# Reading a nanobody's interface with a histidine kinase

The target is a histidine kinase from the Terrabacteria group, possibly just one domain of it.

Target sequence: MGIFLTSSDELYSFVKDEFGETDNYLIAMKHNSFAKSLLKATISTIYRNMDSSRNFILYFDEKGIHEKEMSFSDKSPFVLIPWNEIEEFTEDEKWNKVILKVNHLGKVYGYEIPFNGRIMKGNKERYNILHENSYHRLD

Starting nanobody, with both chains numbered sequentially as shown: QLQLVESGGGLVQAGGSMRLSCAASGFGNIQKMGWHRQAPGKQRELVAKIFGGTTYYDDSVKGRFTISRDNTKNTVYLQMNSLKVEDTAVYYCAAISHDGNRWTLYWGQGTQVTVSS

The predicted pose of the binder on its target:
Amino acid sequence: MGIFLTSSDELYSFVKDEFGETDNYLIAMKHNSFAKSLLKATISTIYRNMDSSRNFILYFDEKGIHEKEMSFSDKSPFVLIPWNEIEEFTEDEKWNKVILKVNHLGKVYGYEIPFNGRIMKGNKERYNILHENSYHRLD
Amino acid sequence: QLQLVESGGGLVQAGGSMRLSCAASGFGNIQKMGWHRQAPGKQRELVAKIFGGTTYYDDSVKGRFTISRDNTKNTVYLQMNSLKVEDTAVYYCAAISHDGNRWTLYWGQGTQVTVSS
């Protein structure tokens, strides 16, 4: 099944199939100023991802941040960013969104988490749950 | 000065008991505290944690280990009973805190626990 994400319900069902019933996920847009620091060896992967969808699913558990770019035709697996490789993790909350900054092995990545929007429905509530549970670090 | 200071490790015979302590100083908002261990050549693994009065134990230690917290001393304890050779590892105290916008993970220096047959 390819991900064509037209509603939050379809997204919820996809996450449920991958990780089971959970509130431990966010729908994000990658911040361009952070994403462009990727290695040259992954340039084709970056361009492929940028050609389809800029929206990402972030799933959080005791292992780390599981990241997947949403694509109409891409069934690629989630990529794990382990907590033990994250040097700094911060939240910058605004009235309508939160920006997560992740320092992974000296490279900073930004995720914008809007609280409003069709596929973003539920982000605020899920963010509050994740924040309250420390994103499952040390679980 | 934020510190986690472990104590109580050492050498013990199989079947014996040992109590580890971890004192946290300088912390404002500690959300979770717990114990991890790392045997030589193995990955560090969660042993026990305490979060809001709720405890969790790895299956390998359930019924033998007890984690507790003294909030007046800001100290967490790990009571280890019926110790096995397989429990031999460096035991690390860990804490996670949230100060303003930043999540911070703190580790102690580790204390060696050696269980001899």

Every verdict on binding comes from a predicted interface, so structures and outcomes alike are computed, not measured.

## The binder's CDR3 and CDR1 loops

How would W103L, in the binder's CDR3, change the interaction with the target? The starting design has no reliable pose, so we cannot say what W103 touches. The mutation is predicted to weaken binding, and the start remains the current lead. The leucine variant cannot be placed reliably either, so contacts offer no explanation.

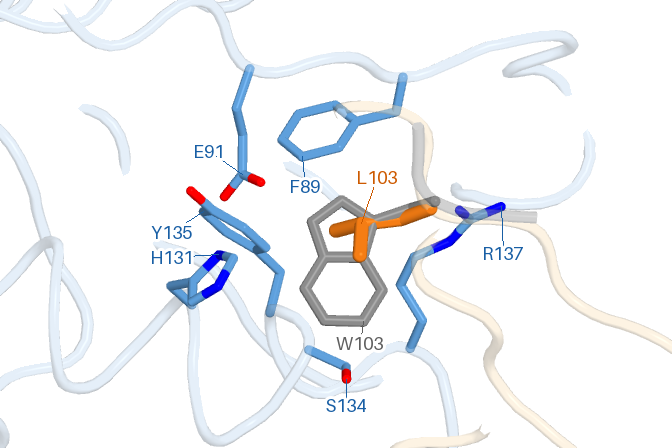
W103L, with the old side chain in gray, the new one in orange, and target residues including F89, E91, H131 and Y135 in blue. Each close-up shows one of several predicted models, with close polar atoms joined by dashes; the text counts only contacts that most of the models share.

Plainly, does Q31Y help or harm? This CDR1 glutamine likewise has no contacts we can trust. The prediction is that it helps, and the variant becomes the current lead. The binder now has a well-defined pose, with Y31 hydrogen-bonding to the backbone of target H131 and E132 and resting against E132 and S134. Tyrosine probably suits this helix end because its ring covers surface while its hydroxyl reaches exposed backbone.

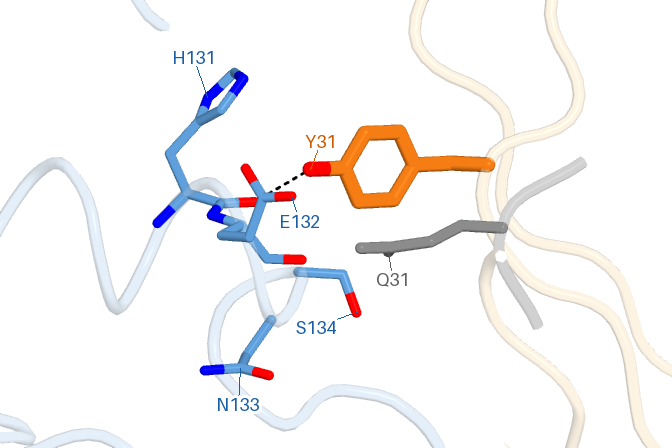
Q31Y beside target H131, E132, N133 and S134.

If Y31N replaced that ring on target E132 and S134 with a small amide, would the binder lose grip? Yes, its predicted grip loosens, so tyrosine stays. N31 makes no lasting contact with the target. Asparagine can form hydrogen bonds, but it seems too short to make them here.

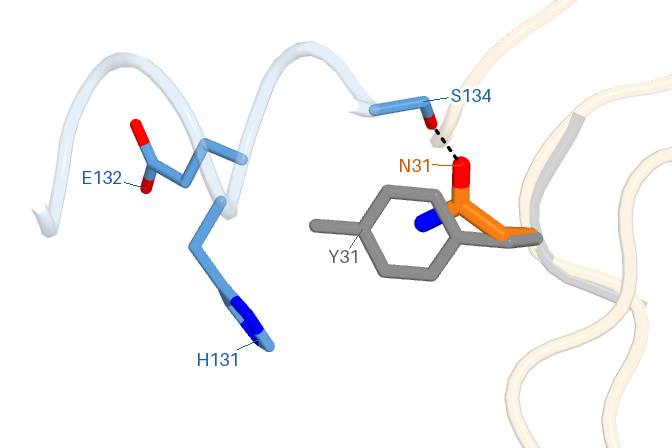
Y31N beside target H131, E132 and S134.

In which direction does I96P push binding, given that this CDR3 isoleucine lies against target R137 and L138? Sharply downward, in the prediction. The variant has no dependable pose. Proline offers less nonpolar reach and restricts the backbone, so it may both spoil the packing and distort the base of the loop.

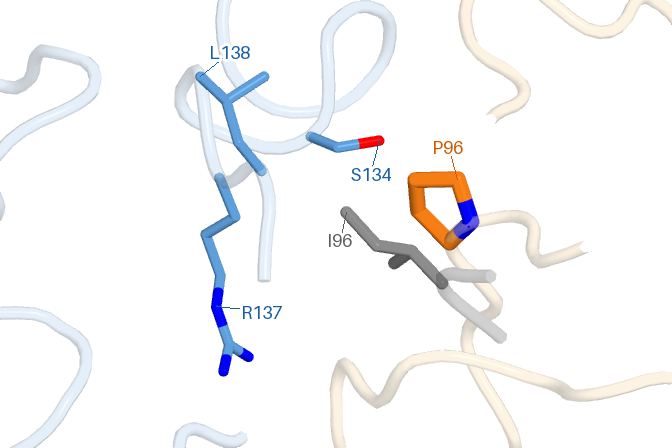
I96P near target S134, R137 and L138.

## Around the target's tail and strand

K32 in CDR1 hydrogen-bonds to target S134 and the backbone of R137, and forms a salt bridge with D139, the last residue of the chain shown. In short, what is the expected effect of K32A? It is expected to diminish binding greatly. No clear pose remains, probably because a methyl group supplies neither the charge nor the hydrogen bonds of lysine.

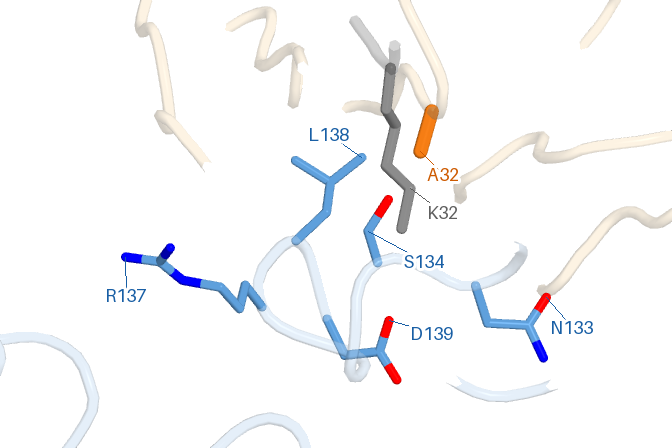
K32A with target residues including S134, R137 and D139.

Does L105W, which enlarges a CDR3 leucine resting on target R137 and L138, reduce binding? Yes, predicted binding falls steeply. The binder can no longer be placed with confidence. A plausible reading is that tryptophan needs more room than there is beside the target's tail.

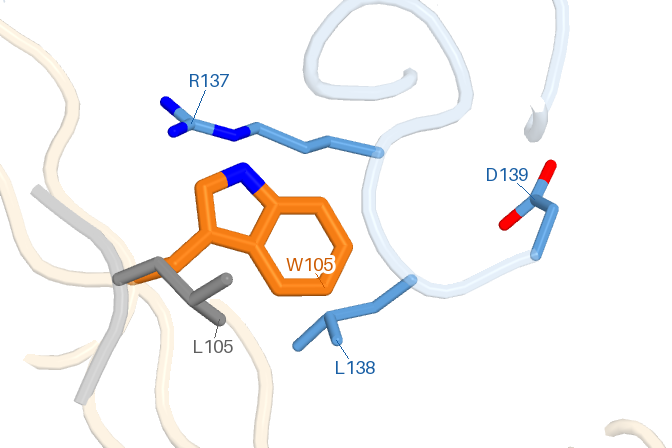
L105W laid onto the earlier design's pose, beside target R137, L138 and D139.

R102 in CDR3 lies along E88 and T90 in a target strand and forms a salt bridge with E88. How would R102V change the interaction? It would weaken it, according to the prediction. The pose becomes uncertain. Valine is short and uncharged, so losing the pairing with the glutamate is a likely cost.

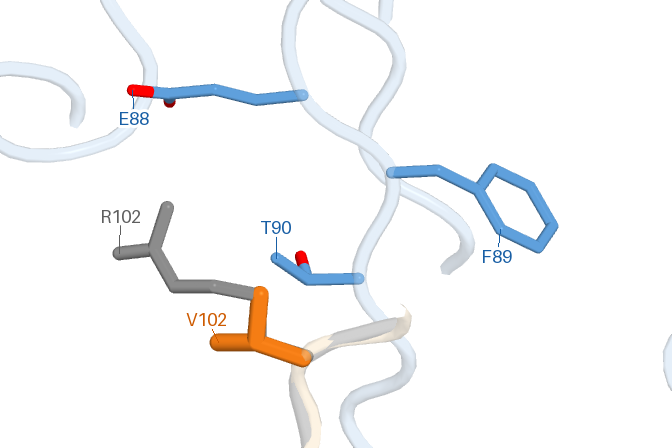
R102V beside target E88, F89 and T90.

## Contacts across the three CDRs

Back in CDR1, Y31 touches target E132 and S134 and bonds to the backbone at the helix end. Does Y31P help or harm? It harms predicted binding badly, and no convincing pose emerges. Like glutamine and asparagine, proline lacks the aromatic ring, and it may also bend the loop that positions the binder's K32.

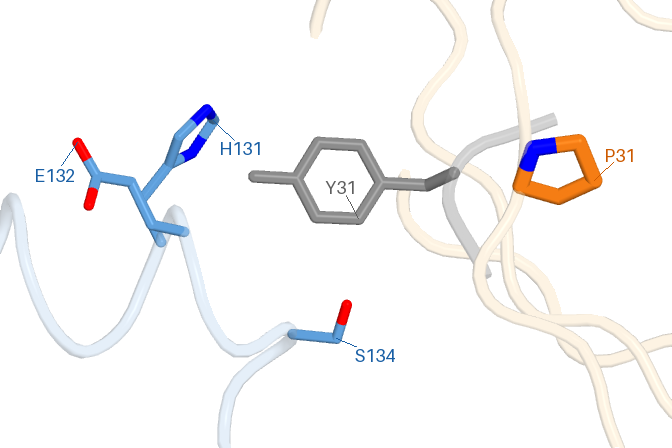
Y31P beside target H131, E132 and S134.

K49 in CDR2 forms its own salt bridge with target D139. Would the K49G variant lose grip? Yes, its modelled grip loosens a great deal. With no trustworthy pose, the cause is open: glycine removes the charge, but it also removes the whole side chain and makes the backbone more flexible.

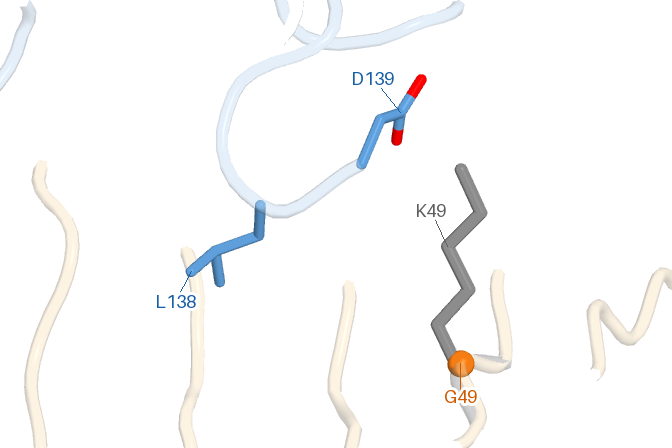
K49G laid onto the earlier design's pose, beside target L138 and D139.

In the current lead, the binder's W103 nestles among target F89, E91, H131, S134 and Y135. It also hydrogen-bonds to E91 and pairs backbone to backbone with F89. Which way does W103R push binding? Far downward, by the computation. The variant finds no reliable pose. Arginine could in principle pair with E91, but its flexible, charged chain is probably a poor substitute for a broad ring between strand and helix.

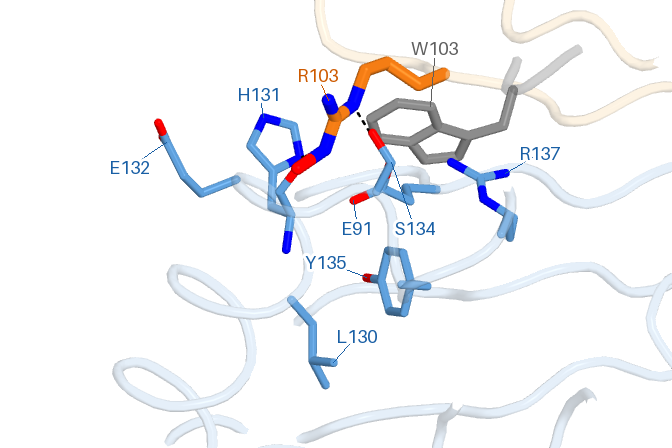
W103R with target residues including E91, H131, S134 and Y135.

The current lead still differs from the start only by Q31Y. What is the expected effect of L105A, which trims the CDR3 leucine lying on target R137 and L138? It is expected to enhance binding greatly, and this variant becomes the current lead.

A105 still touches both residues, and contacts shift elsewhere. The binder's framework H36 gains a hydrogen bond to the backbone of target L138, while its N101 now meets target T90 and bonds to the backbone of E91. The binder's A94 loses contact with L138. Taken with L105W, this suggests that less bulk at 105 lets the surfaces settle together better.

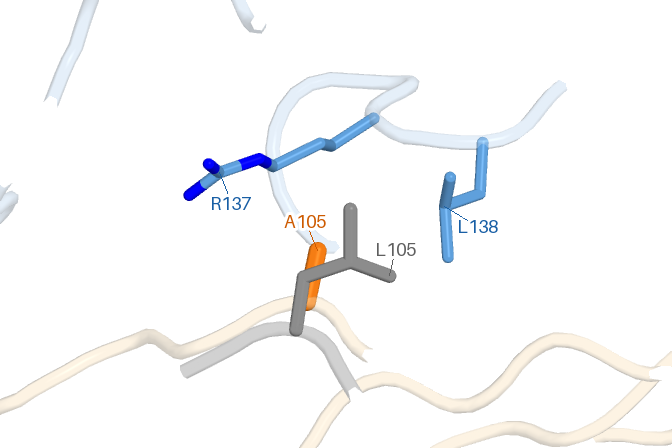
L105A beside target R137 and L138.

## The strand, helix and terminal aspartate

Does W103Y reduce binding? It keeps an aromatic ring where the binder's tryptophan spans target F89 and E91 on one side and H131, S134 and Y135 on the other. Yes, it greatly reduces predicted binding, leaving no dependable pose. Tyrosine's smaller ring may fail to fill the space, and its hydroxyl would sit differently from the indole NH.

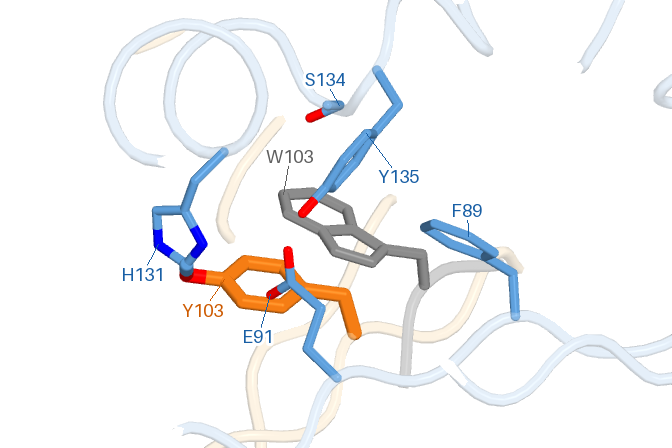
W103Y among target F89, E91, H131, S134 and Y135.

How would K49N, which removes the CDR2 charge paired with target D139, change the interaction? It likely wouldn't: predicted binding is about the same, and the current lead keeps lysine. N49 hydrogen-bonds to the backbone of target L138 instead. One polar contact apparently stands in for another, an option glycine lacks for want of a side chain, although K49G belongs to an earlier lead.

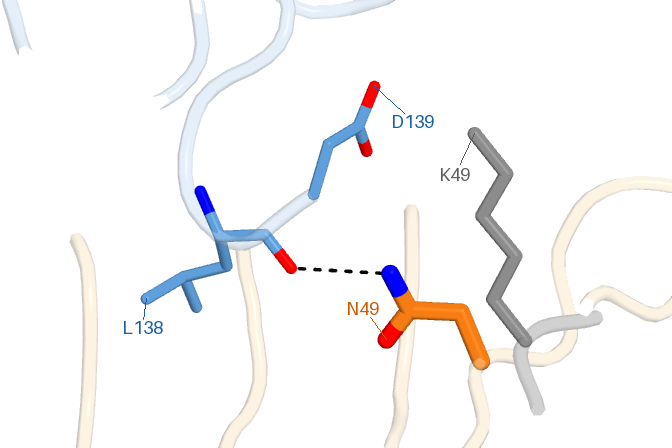
K49N beside target L138 and D139.

Now consider the CDR1 lysine, which links target S134, R137 and D139. Does K32F help or harm? It is predicted to harm binding severely. The binder has no settled placement. Phenylalanine has the bulk that alanine lacks, yet both fare poorly, which points to the lysine's charged, hydrogen-bonding tip as the feature that matters.

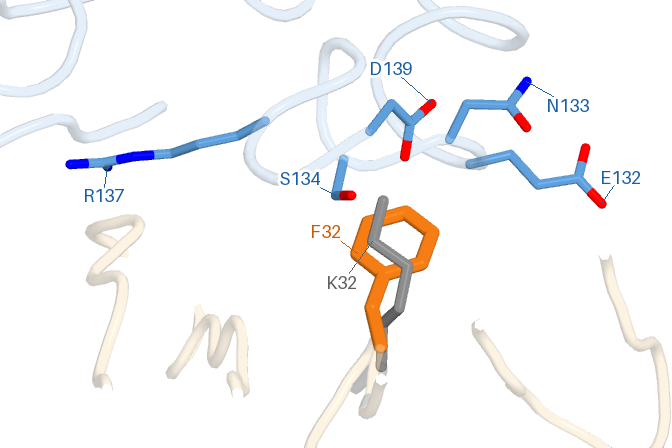
K32F laid onto the earlier design's pose, with target residues including S134, R137 and D139.

Would the binder lose grip with W103F, which puts a plain phenyl ring where tryptophan bonds to target E91 and lies against F89 and Y135? Yes, its predicted grip is far looser, and again the pose is unresolved. Leucine, arginine, tyrosine and phenylalanine all fall short here, so the site seems to need the indole's particular size, shape and hydrogen-bond donor.

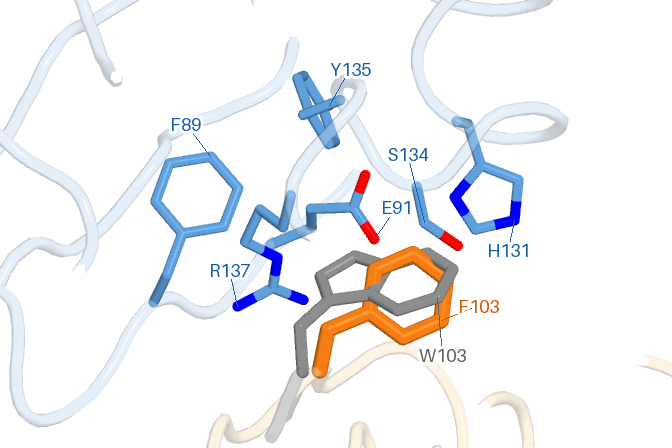
W103F with target residues including F89, E91, H131 and Y135.

## Around target E91 and D139

H98 in CDR3 hydrogen-bonds to target E91. In which direction does H98Y push binding? Upward, in the prediction, and the variant becomes the current lead. Y98 keeps a hydrogen bond to E91 and also lies against target E91 and H131. The longer aromatic side chain probably helps by adding packing without sacrificing the polar contact.

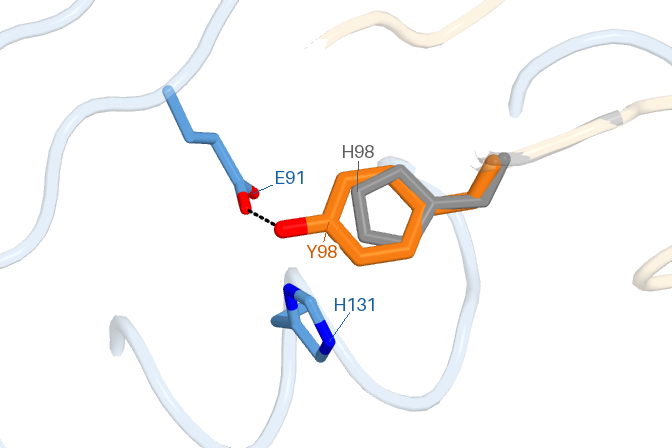
H98Y beside target E91 and H131.

Nearby, the binder's N101 touches target T90 and bonds to the backbone of E91 through both its own backbone and its side chain. What effect should we expect from N101K? Essentially none on predicted binding, so asparagine stays. K101 keeps the T90 contact and the backbone pairing but loses the side-chain bond. This position seems to contribute largely through its main chain.

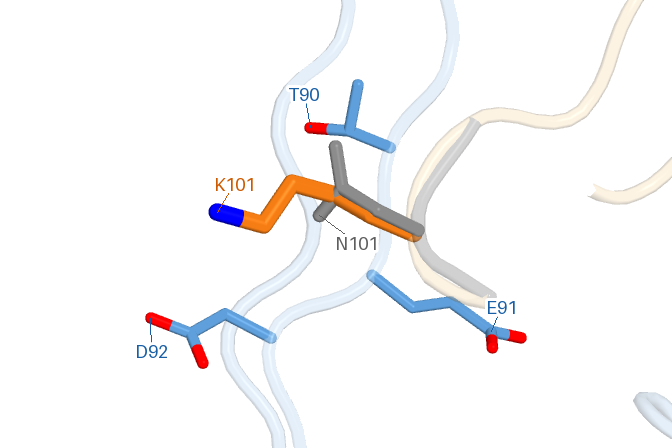
N101K beside target T90, E91 and D92.

Does K32E reduce binding, by reversing the charge of the CDR1 residue that bonds to target S134, R137 and D139? Yes, computed binding drops sharply, and no credible pose remains. Glutamate would probably repel D139 and, like alanine and phenylalanine, it cannot donate lysine's hydrogen bonds.

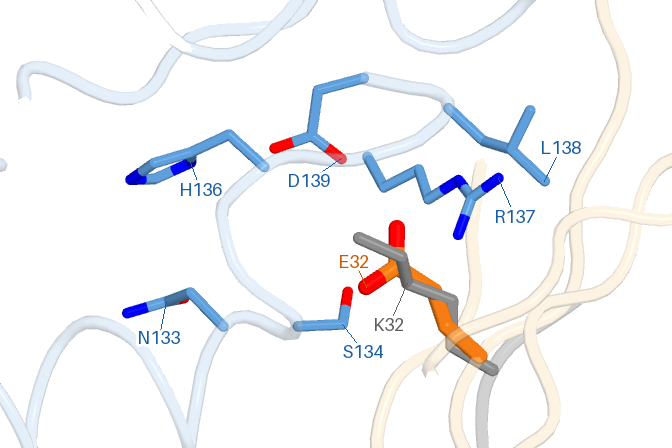
K32E laid onto the earlier design's pose, with target residues including S134, R137 and D139.

## The whole interface

The best design of the series carries Q31Y, H98Y and L105A, and is predicted to bind far better than the start, with a confidently modelled interface.

Its sequence: QLQLVESGGGLVQAGGSMRLSCAASGFGNIYKMGWHRQAPGKQRELVAKIFGGTTYYDDSVKGRFTISRDNTKNTVYLQMNSLKVEDTAVYYCAAISYDGNRWTAYWGQGTQVTVSS

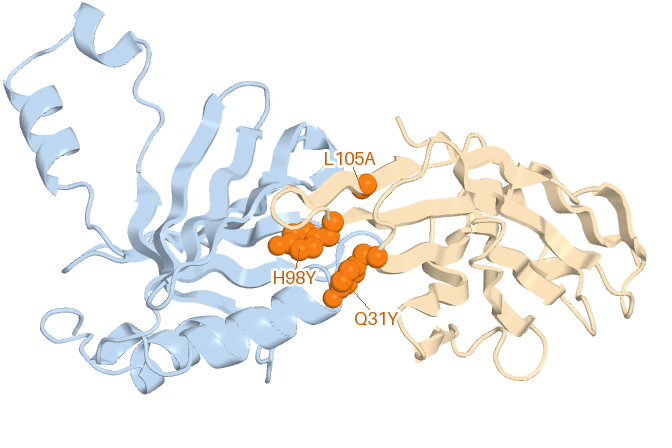
The whole final complex, with the target in pale blue, the binder in pale orange, and the side chains that differ from the start as orange spheres.

What, then, does this target want from a binder? Along its strand and helix end, the predictions favor aromatic side chains that also form hydrogen bonds: tryptophan at binder position 103 and tyrosine at 31 and 98. They favor arginine at 102, opposite target E88, while position 101 pairs through its backbone and accepts asparagine or lysine.

At the target's tail, the predictions favor lysine at binder position 32, facing D139, and a polar side chain at 49, where lysine and asparagine do about equally well. Against target R137 and L138, they favor isoleucine at 96 and a small alanine at 105. The binder's framework also takes part, with H36 and W107 on target L138 and L46 on D139, though no variant tests these positions.

The predictions argue against bulk at 105, proline at 31 or 96, a small amide at 31, glycine at 49, giving up the positive charge at 32 or 102, and replacing W103, even with another aromatic residue.